# An antibody Fv against ribosomal protein L29

A phenylalanine ends the target sequence, from 50S ribosomal protein L29, and shares the modelled binding site with the target's N-terminal residues and neighbouring helices. The trials below rank variants of an antibody Fv against this site. Every structure and binding effect is computed, and none is measured.

Target sequence: MQIKTNELIEILKNSRTHSLERIKALEINLFKYKQLNTKPPQQLTERIAKHKKKIKTIITLEDELKQSNQENWKF

Starting design: VH: QVQLVQSGAEVKKPGSSVKVSCKASGGSFIKYFMHWVRQAPGQGLEWMGIINPKLGATYYNQRFKGRVTITADESTSTAYMELSSLRSEDTAVYYCARIYGEGTKNILMSVWGQGTLVTVSS VL: DIVMTQTPLSLSVTPGQPASISCRSSQSVVDDDGNTILHWYLQKPGQSPQLLIYEVSNRFSGVPDRFSGSGSGTDFTLKISRVEAEDVGVYYCMQQVEPPSTFGQGTKLEIK

Here is the predicted structure of the unmutated complex.
């Protein structure tokens, strides 16, 4: 399935924004453990790391698409 | 080997929302795209949208005017489709579908879930 | 949106006889790599759809060789050389070249 480059850029921006919002929510939970001087669950820190990696990948793809002359991309 | 197992049938009132789950097993969850397709009773197939689980990137059929939200949870290998502002016309069987196995083209709907009947009635 | 039009919408066939189903797209279903993204599905009574033919003419794994697909441009055909009782159901063509993916209306195959 192929979509227009500008549509793919918009889709990636929306996904990146969602991941940023998830990180904000998860970091609030992380702060609660720090206030209680307790070790946060490993699952919490792993979820934050996964979102950060996803955002980094998306930024790289957005930059490549913005520099491309290709009109359509396979999705 | 790849299986898609969906959540059970639901009865909903107009104006409410439904969230259907689709759990994948026997293959990589994040490597392949997940499609959602519905079928009203006695009618044909209607494509609703697609998600790239790795990136959380989605594309929706404009016919749903922003009422559909597709998400994925890698930790549980589960995709979700939520349809809001339900109408009687949304009564249908809802399917999730993936490409079959490793090495299969990403664009093929070669594995389908069993379907989830959603009934919208007053 | 690409409109997929199937004919006939219903087909009644004597076992052992051939069947032919036509699918026409409102515009090209060829992608930028030159592949024709036109597929055929069968939905047997009470079942989920199953893939029969992908990219015009390729049989999916486990599909009997009595099923064949052909066509070019905007006109495509699914043929069953000798219909069997297990072939009963609704046949759909589908394009997946661009979103939204769209299906034909379906062709119901029955045994006389």

Binder residues carry H: for the heavy chain or L: for the light chain and are numbered sequentially along each. Unprefixed residues belong to the target. Each trial modifies the working design, the best variant up to that point.

## The surface facing Phe75 and the N-terminus

Trial 1 changes H:isoleucine 50 to tyrosine in CDR-H2, where the isoleucine rests against Phe75. When this change is introduced, predicted binding is greatly weakened. No reliable pose emerges, but a hydroxyl may be hard to bury in these nonpolar surroundings.

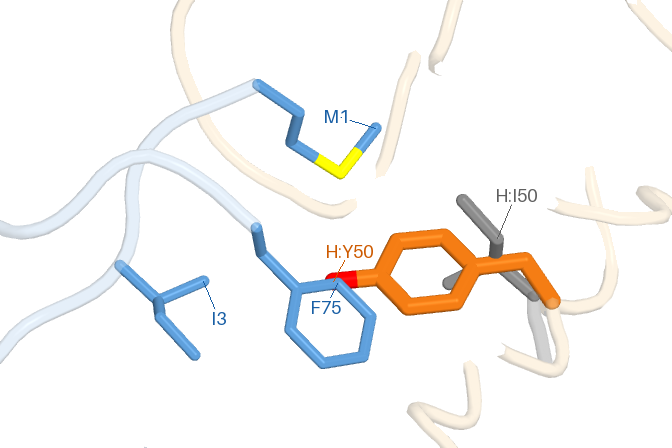
H:isoleucine 50 (gray) to tyrosine (orange), overlaid on the earlier pose, with target residues Met1, Ile3 and Phe75 in blue. Only one of the repeated predictions is pictured each time, with dashes for its possible hydrogen bonds; only those that persist from model to model count as bonds in the text.

Trial 2 changes H:threonine 58 to isoleucine, at a CDR-H2 position that only grazes Ile11 and Phe75. With isoleucine in place, the binder is predicted to underperform the working design. Its placement is uncertain, though the larger side chain may fit this edge poorly.

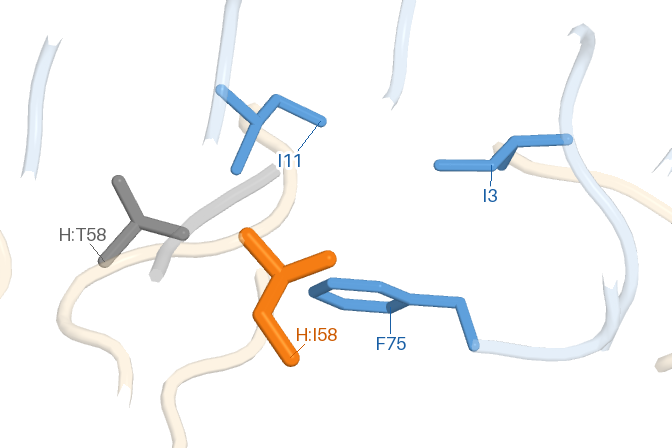
H:threonine 58 to isoleucine, overlaid on the earlier pose, with Ile3, Ile11 and Phe75.

Trial 3 changes H:alanine 57 to tyrosine, replacing a CDR-H2 methyl group that lies against Phe75. In this variant, modelled recognition is far poorer than in the working design. The complex cannot be placed with confidence, and the ring probably needs more room than the position offers.

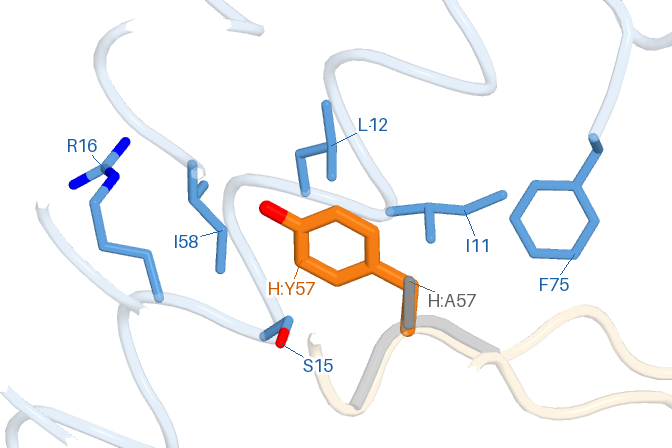
H:alanine 57 to tyrosine, overlaid on the earlier pose, with Ile11, Leu12, Ser15 and Phe75.

Trial 4 changes L:proline 99 to phenylalanine in CDR-L3, where the proline contacts Met1 and Ile3. The change is predicted to reduce affinity sharply. No dependable structure results, but added bulk or loss of the proline's backbone constraint could be responsible.

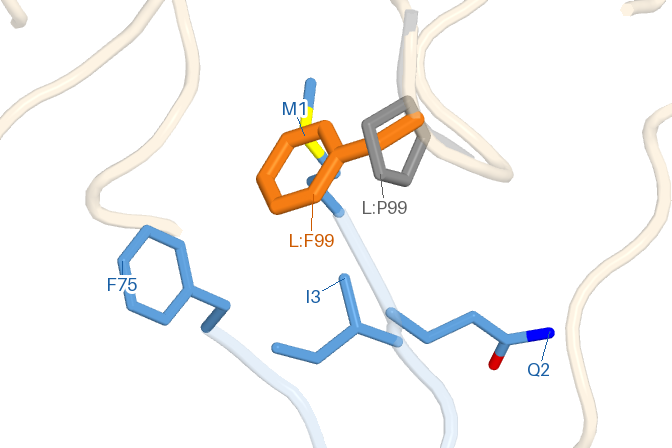
L:proline 99 to phenylalanine, overlaid on the earlier pose, with Met1, Gln2, Ile3 and Phe75.

Trial 5 changes H:phenylalanine 33 to valine, removing a CDR-H1 ring that meets Phe75. The variant is expected to engage the target far less strongly than the working design does. Its binding mode is unresolved. The short, branched valine may give up packing without offering any polar interaction in return.

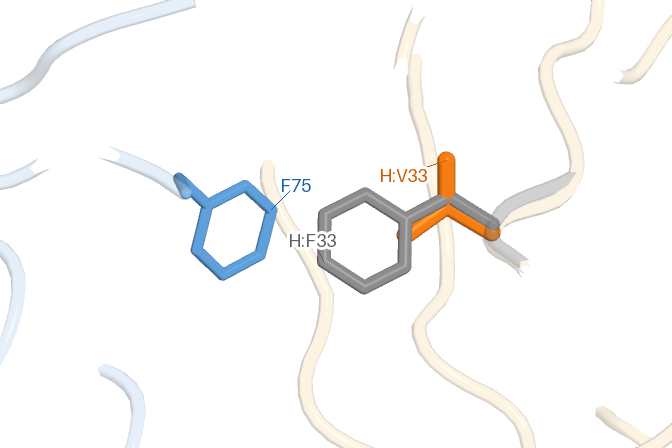
H:phenylalanine 33 to valine, overlaid on the earlier pose, with Phe75.

## The CDR-H2 tip and CDR-L3

Trial 6 changes H:glycine 56 to tyrosine, where the glycine lightly brushes Ser15 and Lys54. Once tyrosine is introduced, predicted binding improves, and the change is carried forward. The ring reaches His18, which plausibly supplies the gain. Elsewhere, H:Tyr59 takes over from H:Ala57 in packing against Phe75, L:Asp32 gains a hydrogen bond to Asn72, and L:Asp31 loses its packing with Lys74.

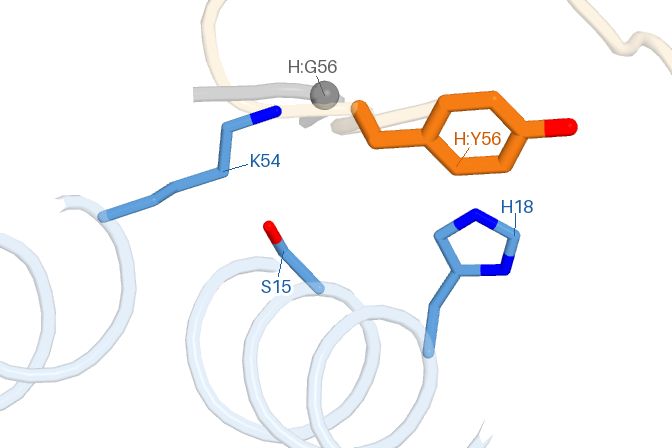
H:glycine 56 to tyrosine, with Ser15, His18 and Lys54.

Trial 7 changes L:proline 99 to aspartate, at the contact with Met1 and Ile3. With aspartate in place, the binder is predicted to fall far short of the working design. No trustworthy pose is obtained. Since both an aromatic and an acidic replacement fare badly, the compact, rigid proline ring itself probably matters.

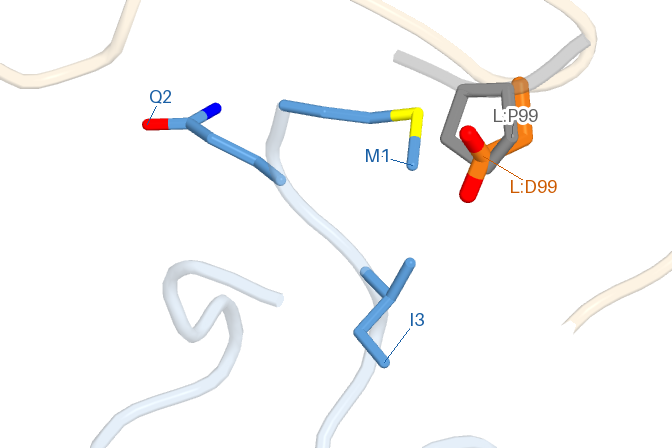
L:proline 99 to aspartate, overlaid on the earlier pose, with Met1, Gln2 and Ile3.

Trial 8 changes H:tyrosine 56 to glycine and H:threonine 58 to alanine. The tyrosine lies against His18, while the threonine skims Ile11 and Phe75. In this variant, computed recognition is improved, and both changes enter the working design. The H:Gly56 backbone hydrogen-bonds to Ser15, H:Ala58 grazes Ile11, and H:Leu55 packs against Leu61. The hydrogen bond from L:Asp32 to Asn72 is lost, as is a backbone bond between L:Gln96 and Met1. Smaller residues may let the loop settle against the helices, but neither change can be credited alone.

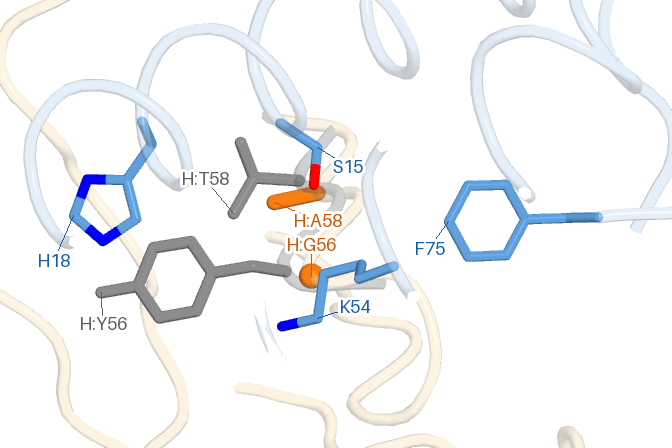
H:tyrosine 56 to glycine and H:threonine 58 to alanine, with Ser15, His18, Lys54 and Phe75.

## Contacts around Phe75 and Ser15

Trial 9 changes H:phenylalanine 33 to asparagine, at the CDR-H1 contact with Phe75. The change is predicted to enhance affinity and is kept. Asparagine still touches Phe75, H:Asn52 now packs there too, and H:Leu55 reaches Leu12. L:Asp32 regains its bond to Asn72, while the salt bridge from H:Glu74 to Lys50 disappears. A smaller residue may let CDR-H2 close in, although the valine result suggests that polarity or shape also counts.

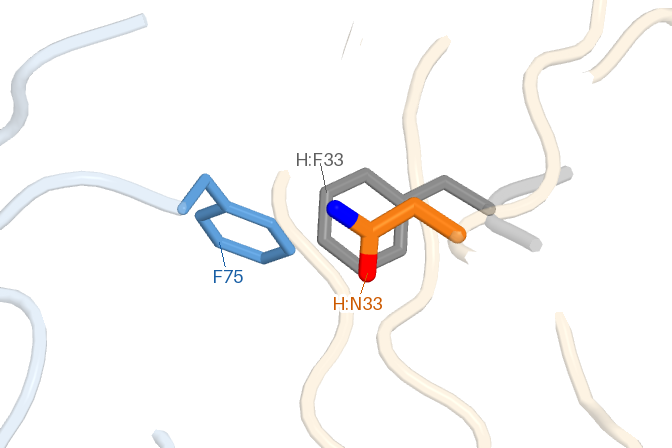
H:phenylalanine 33 to asparagine, with Phe75.

Trial 10 changes H:glycine 56 to lysine and, in CDR-L1, L:aspartate 33 to glutamate. The glycine backbone bonds to Ser15, and the aspartate forms a salt bridge with Lys74. The variant is predicted to engage the target much less strongly than the working design does. L:Glu33 keeps the bridge and packs against Lys74, which also pairs with L:Asp32. H:Lys56, however, lies against Lys54, and neither it nor H:Leu55 bonds to Ser15. H:Leu55 also leaves Leu12. Because tyrosine is accepted at H:56, charge repulsion is a likelier cause than size, though the two changes are not separated.

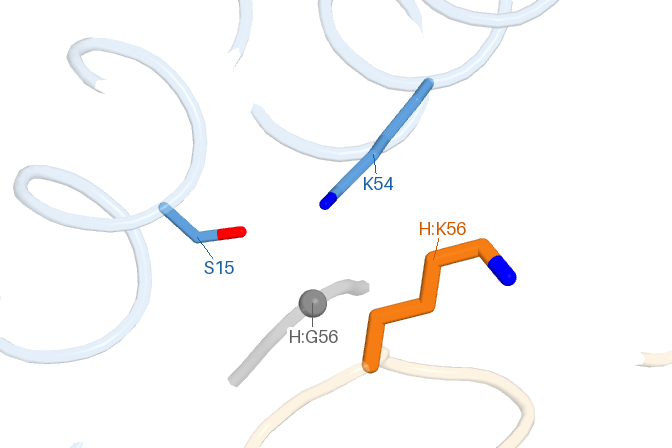
H:glycine 56 to lysine, with Ser15 and Lys54.

Trial 11 changes H:alanine 57 to valine, where the alanine now makes only glancing contact with Ile11, Leu12, Ser15 and Phe75. When valine is introduced, modelled binding is weakened. Valine packs against Leu8 and Phe75, but H:Leu55 and H:Gly56 lose their backbone bonds to Ser15, and H:Leu55 loses Leu12. The extra bulk appears to push the loop tip off the helix.

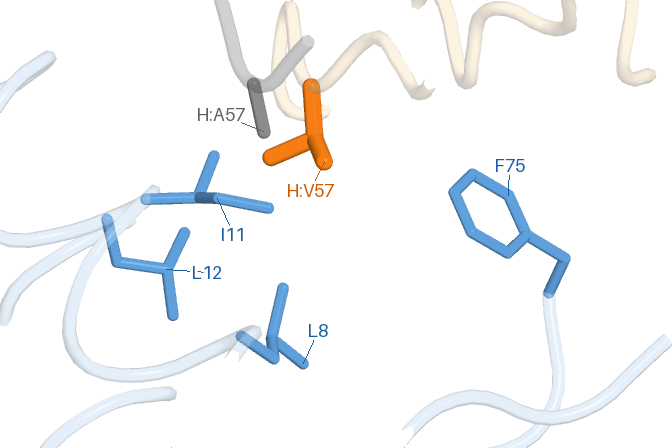
H:alanine 57 to valine, with Leu8, Ile11, Leu12 and Phe75.

Trial 12 changes H:isoleucine 50 to phenylalanine, at a position that packs against Phe75. With phenylalanine in place, the binder is predicted to outbind the working design by a wide margin, and the change is retained. The ring touches Met1, Ile3 and Phe75, so it probably helps by joining both ends of the target in one hydrophobic cluster. H:Leu55 and H:Ala57 also meet Phe75, and H:Glu74 again pairs with Lys50. In exchange, H:Asn33 stops packing against Phe75, and Met1 loses its contact with H:Ile107 and a backbone bond with L:Gln96.

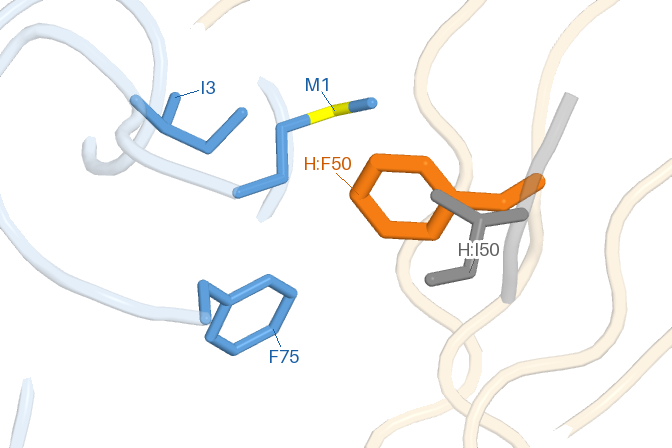
H:isoleucine 50 to phenylalanine, with Met1, Ile3 and Phe75.

Trial 13 changes H:phenylalanine 50 to tyrosine and H:alanine 57 to glycine. The ring contacts Met1, Ile3 and Phe75, and the alanine contacts Ile11 and Phe75. In this variant, predicted recognition is far poorer than in the working design. No pose is well supported. A buried hydroxyl would agree with trial 1, but losing the alanine methyl may contribute as well.

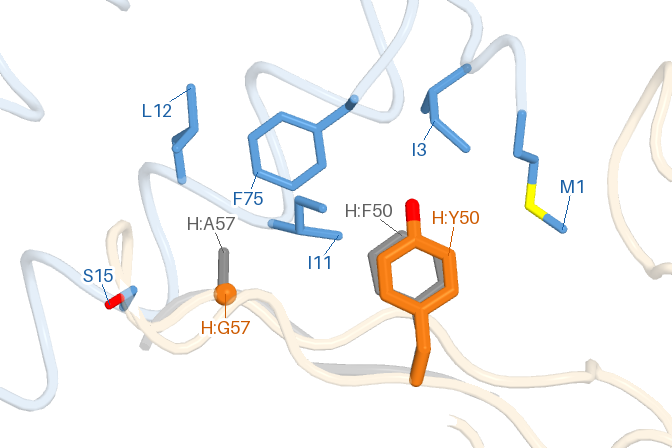
H:phenylalanine 50 to tyrosine and H:alanine 57 to glycine, overlaid on the earlier pose, with Met1, Ile3, Ile11 and Phe75.

## The polar edge at Gln2 and Lys74

Trial 14 changes L:valine 97 to leucine in CDR-L3, where the valine backbone hydrogen-bonds to that of Gln2. The change is computed to be roughly neutral for affinity and is not adopted. Leucine keeps the bond and adds packing against Gln2, suggesting that the backbone does the useful work here.

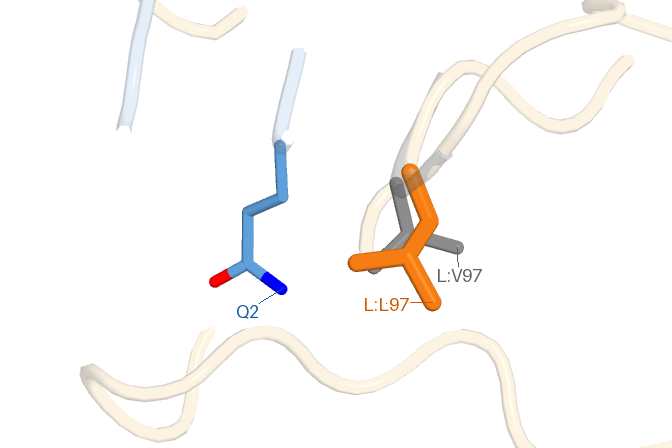
L:valine 97 to leucine, with Gln2.

Trial 15 changes H:asparagine 106 to aspartate in CDR-H3, where the asparagine hydrogen-bonds to Lys74. The variant is expected to engage the target about as strongly as the working design, which stays unchanged. Aspartate makes no persistent target contact, and H:Leu108 loses Met1. Lys74 already pairs with L:Asp31 and L:Asp33, so a further partner may be dispensable.

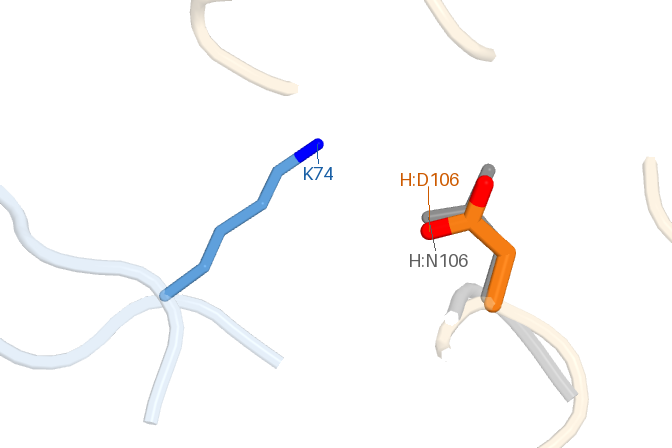
H:asparagine 106 to aspartate, with Lys74.

## The flanks of CDR-H2

Trial 16 changes H:asparagine 52 to valine, where the asparagine sits against Phe75. When valine is introduced, predicted binding is weakened. Valine still touches Phe75, and L:Asp33 gains packing with Lys74. However, H:Asn33 loses a hydrogen bond to the Phe75 backbone, H:Ala57 leaves Phe75, and H:Leu108 leaves Met1. H:Asn52 may therefore help to position its neighbours.

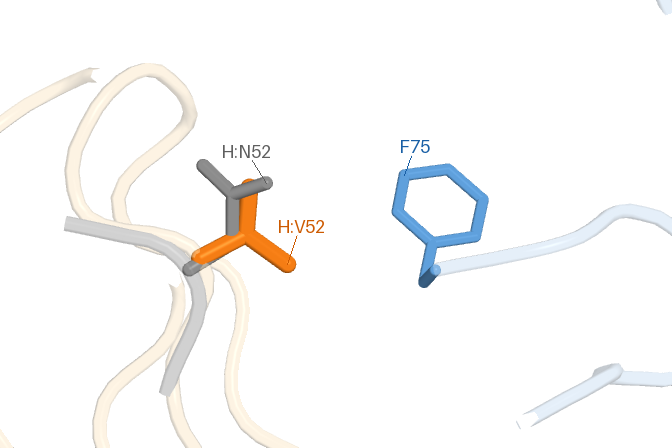
H:asparagine 52 to valine, with Phe75.

Trial 17 changes H:alanine 58 to threonine, at a marginal contact with Ile11. With threonine restored, the binder is predicted to roughly match the working design, and alanine stays. Threonine touches Ile11 just as lightly. Either small residue seems acceptable in this background, which cautions against attributing the gain in trial 8 to alanine alone.

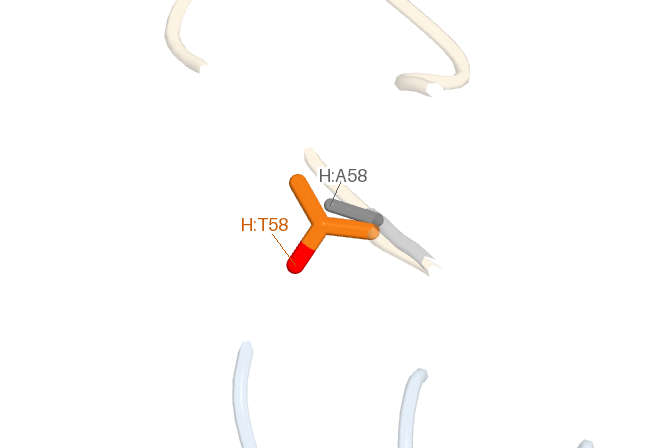
H:alanine 58 to threonine, with no target residue near enough to be drawn.

Trial 18 changes H:leucine 55 to phenylalanine and H:alanine 57 to tyrosine. The leucine contacts Leu12, Thr57, Leu61 and Phe75 and bonds through its backbone to Ser15, while the alanine touches Ile11 and Phe75. Together the changes are predicted to reduce affinity greatly. H:Phe55 keeps only Thr57 and Leu61, and H:Tyr57 lies against Leu8, Ile11 and Leu12. The H:Glu74 bridge to Lys50 and the packing of L:Asp31 against Gln2 are also lost. The rings probably displace the loop from Phe75 and Ser15, and trial 3 suggests that the tyrosine could account for the decline by itself.

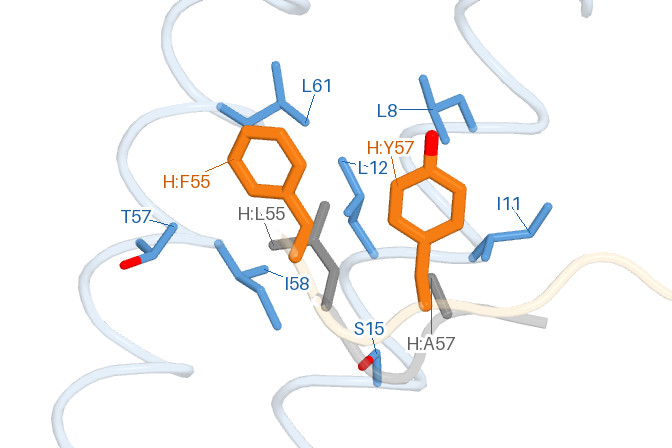
H:leucine 55 to phenylalanine and H:alanine 57 to tyrosine, with Leu8, Ile11, Leu12, Ser15, Thr57 and Leu61.

## The whole interface

The best design is the variant from trial 12, which carries H:phenylalanine 33 to asparagine, H:isoleucine 50 to phenylalanine and H:threonine 58 to alanine. Its predicted binding is far better than that of the starting design, and its interface is modelled with confidence.

Final design: VH: QVQLVQSGAEVKKPGSSVKVSCKASGGSFIKYNMHWVRQAPGQGLEWMGFINPKLGAAYYNQRFKGRVTITADESTSTAYMELSSLRSEDTAVYYCARIYGEGTKNILMSVWGQGTLVTVSS VL: DIVMTQTPLSLSVTPGQPASISCRSSQSVVDDDGNTILHWYLQKPGQSPQLLIYEVSNRFSGVPDRFSGSGSGTDFTLKISRVEAEDVGVYYCMQQVEPPSTFGQGTKLEIK

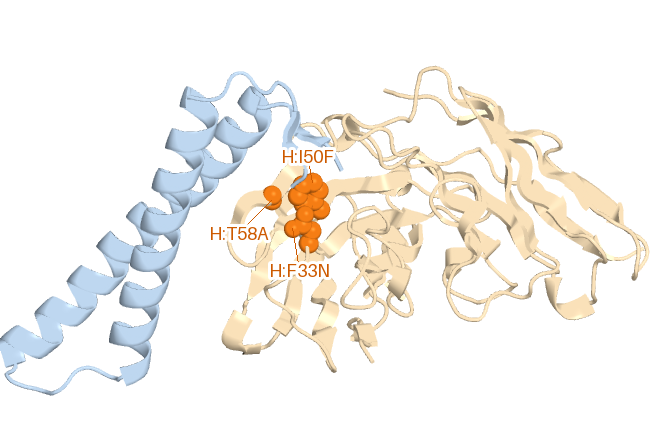
The final complex, with the target in pale blue, the binder in pale orange and the side chains that differ from the start as orange spheres.

The predictions favor a binder that holds Phe75 together with Met1 and Ile3. Phenylalanine at H:50 spans this cluster, supported by proline at L:99 and by the framework residue H:Trp47 against Met1. Asparagines suit H:33 and H:52, where they meet Phe75 through a hydrogen bond and packing, respectively. Along the helices, the favored loop has leucine at H:55, glycine at H:56 and alanine at H:57, preserving the backbone bonds to Ser15, while H:Tyr59 covers Ile3 and Ile11 and bonds to Glu7. Acidic residues at L:31, L:33 and H:74 complement Lys74 and Lys50. There is some latitude at L:97 and H:106, and H:58 accepts alanine or threonine.

The predictions disfavor tyrosine at H:50, valine at H:33 or H:52, isoleucine at H:58, side chains larger than alanine at H:57, and replacement of L:Pro99. A positive charge at H:56, beside Lys54, is probably also best avoided.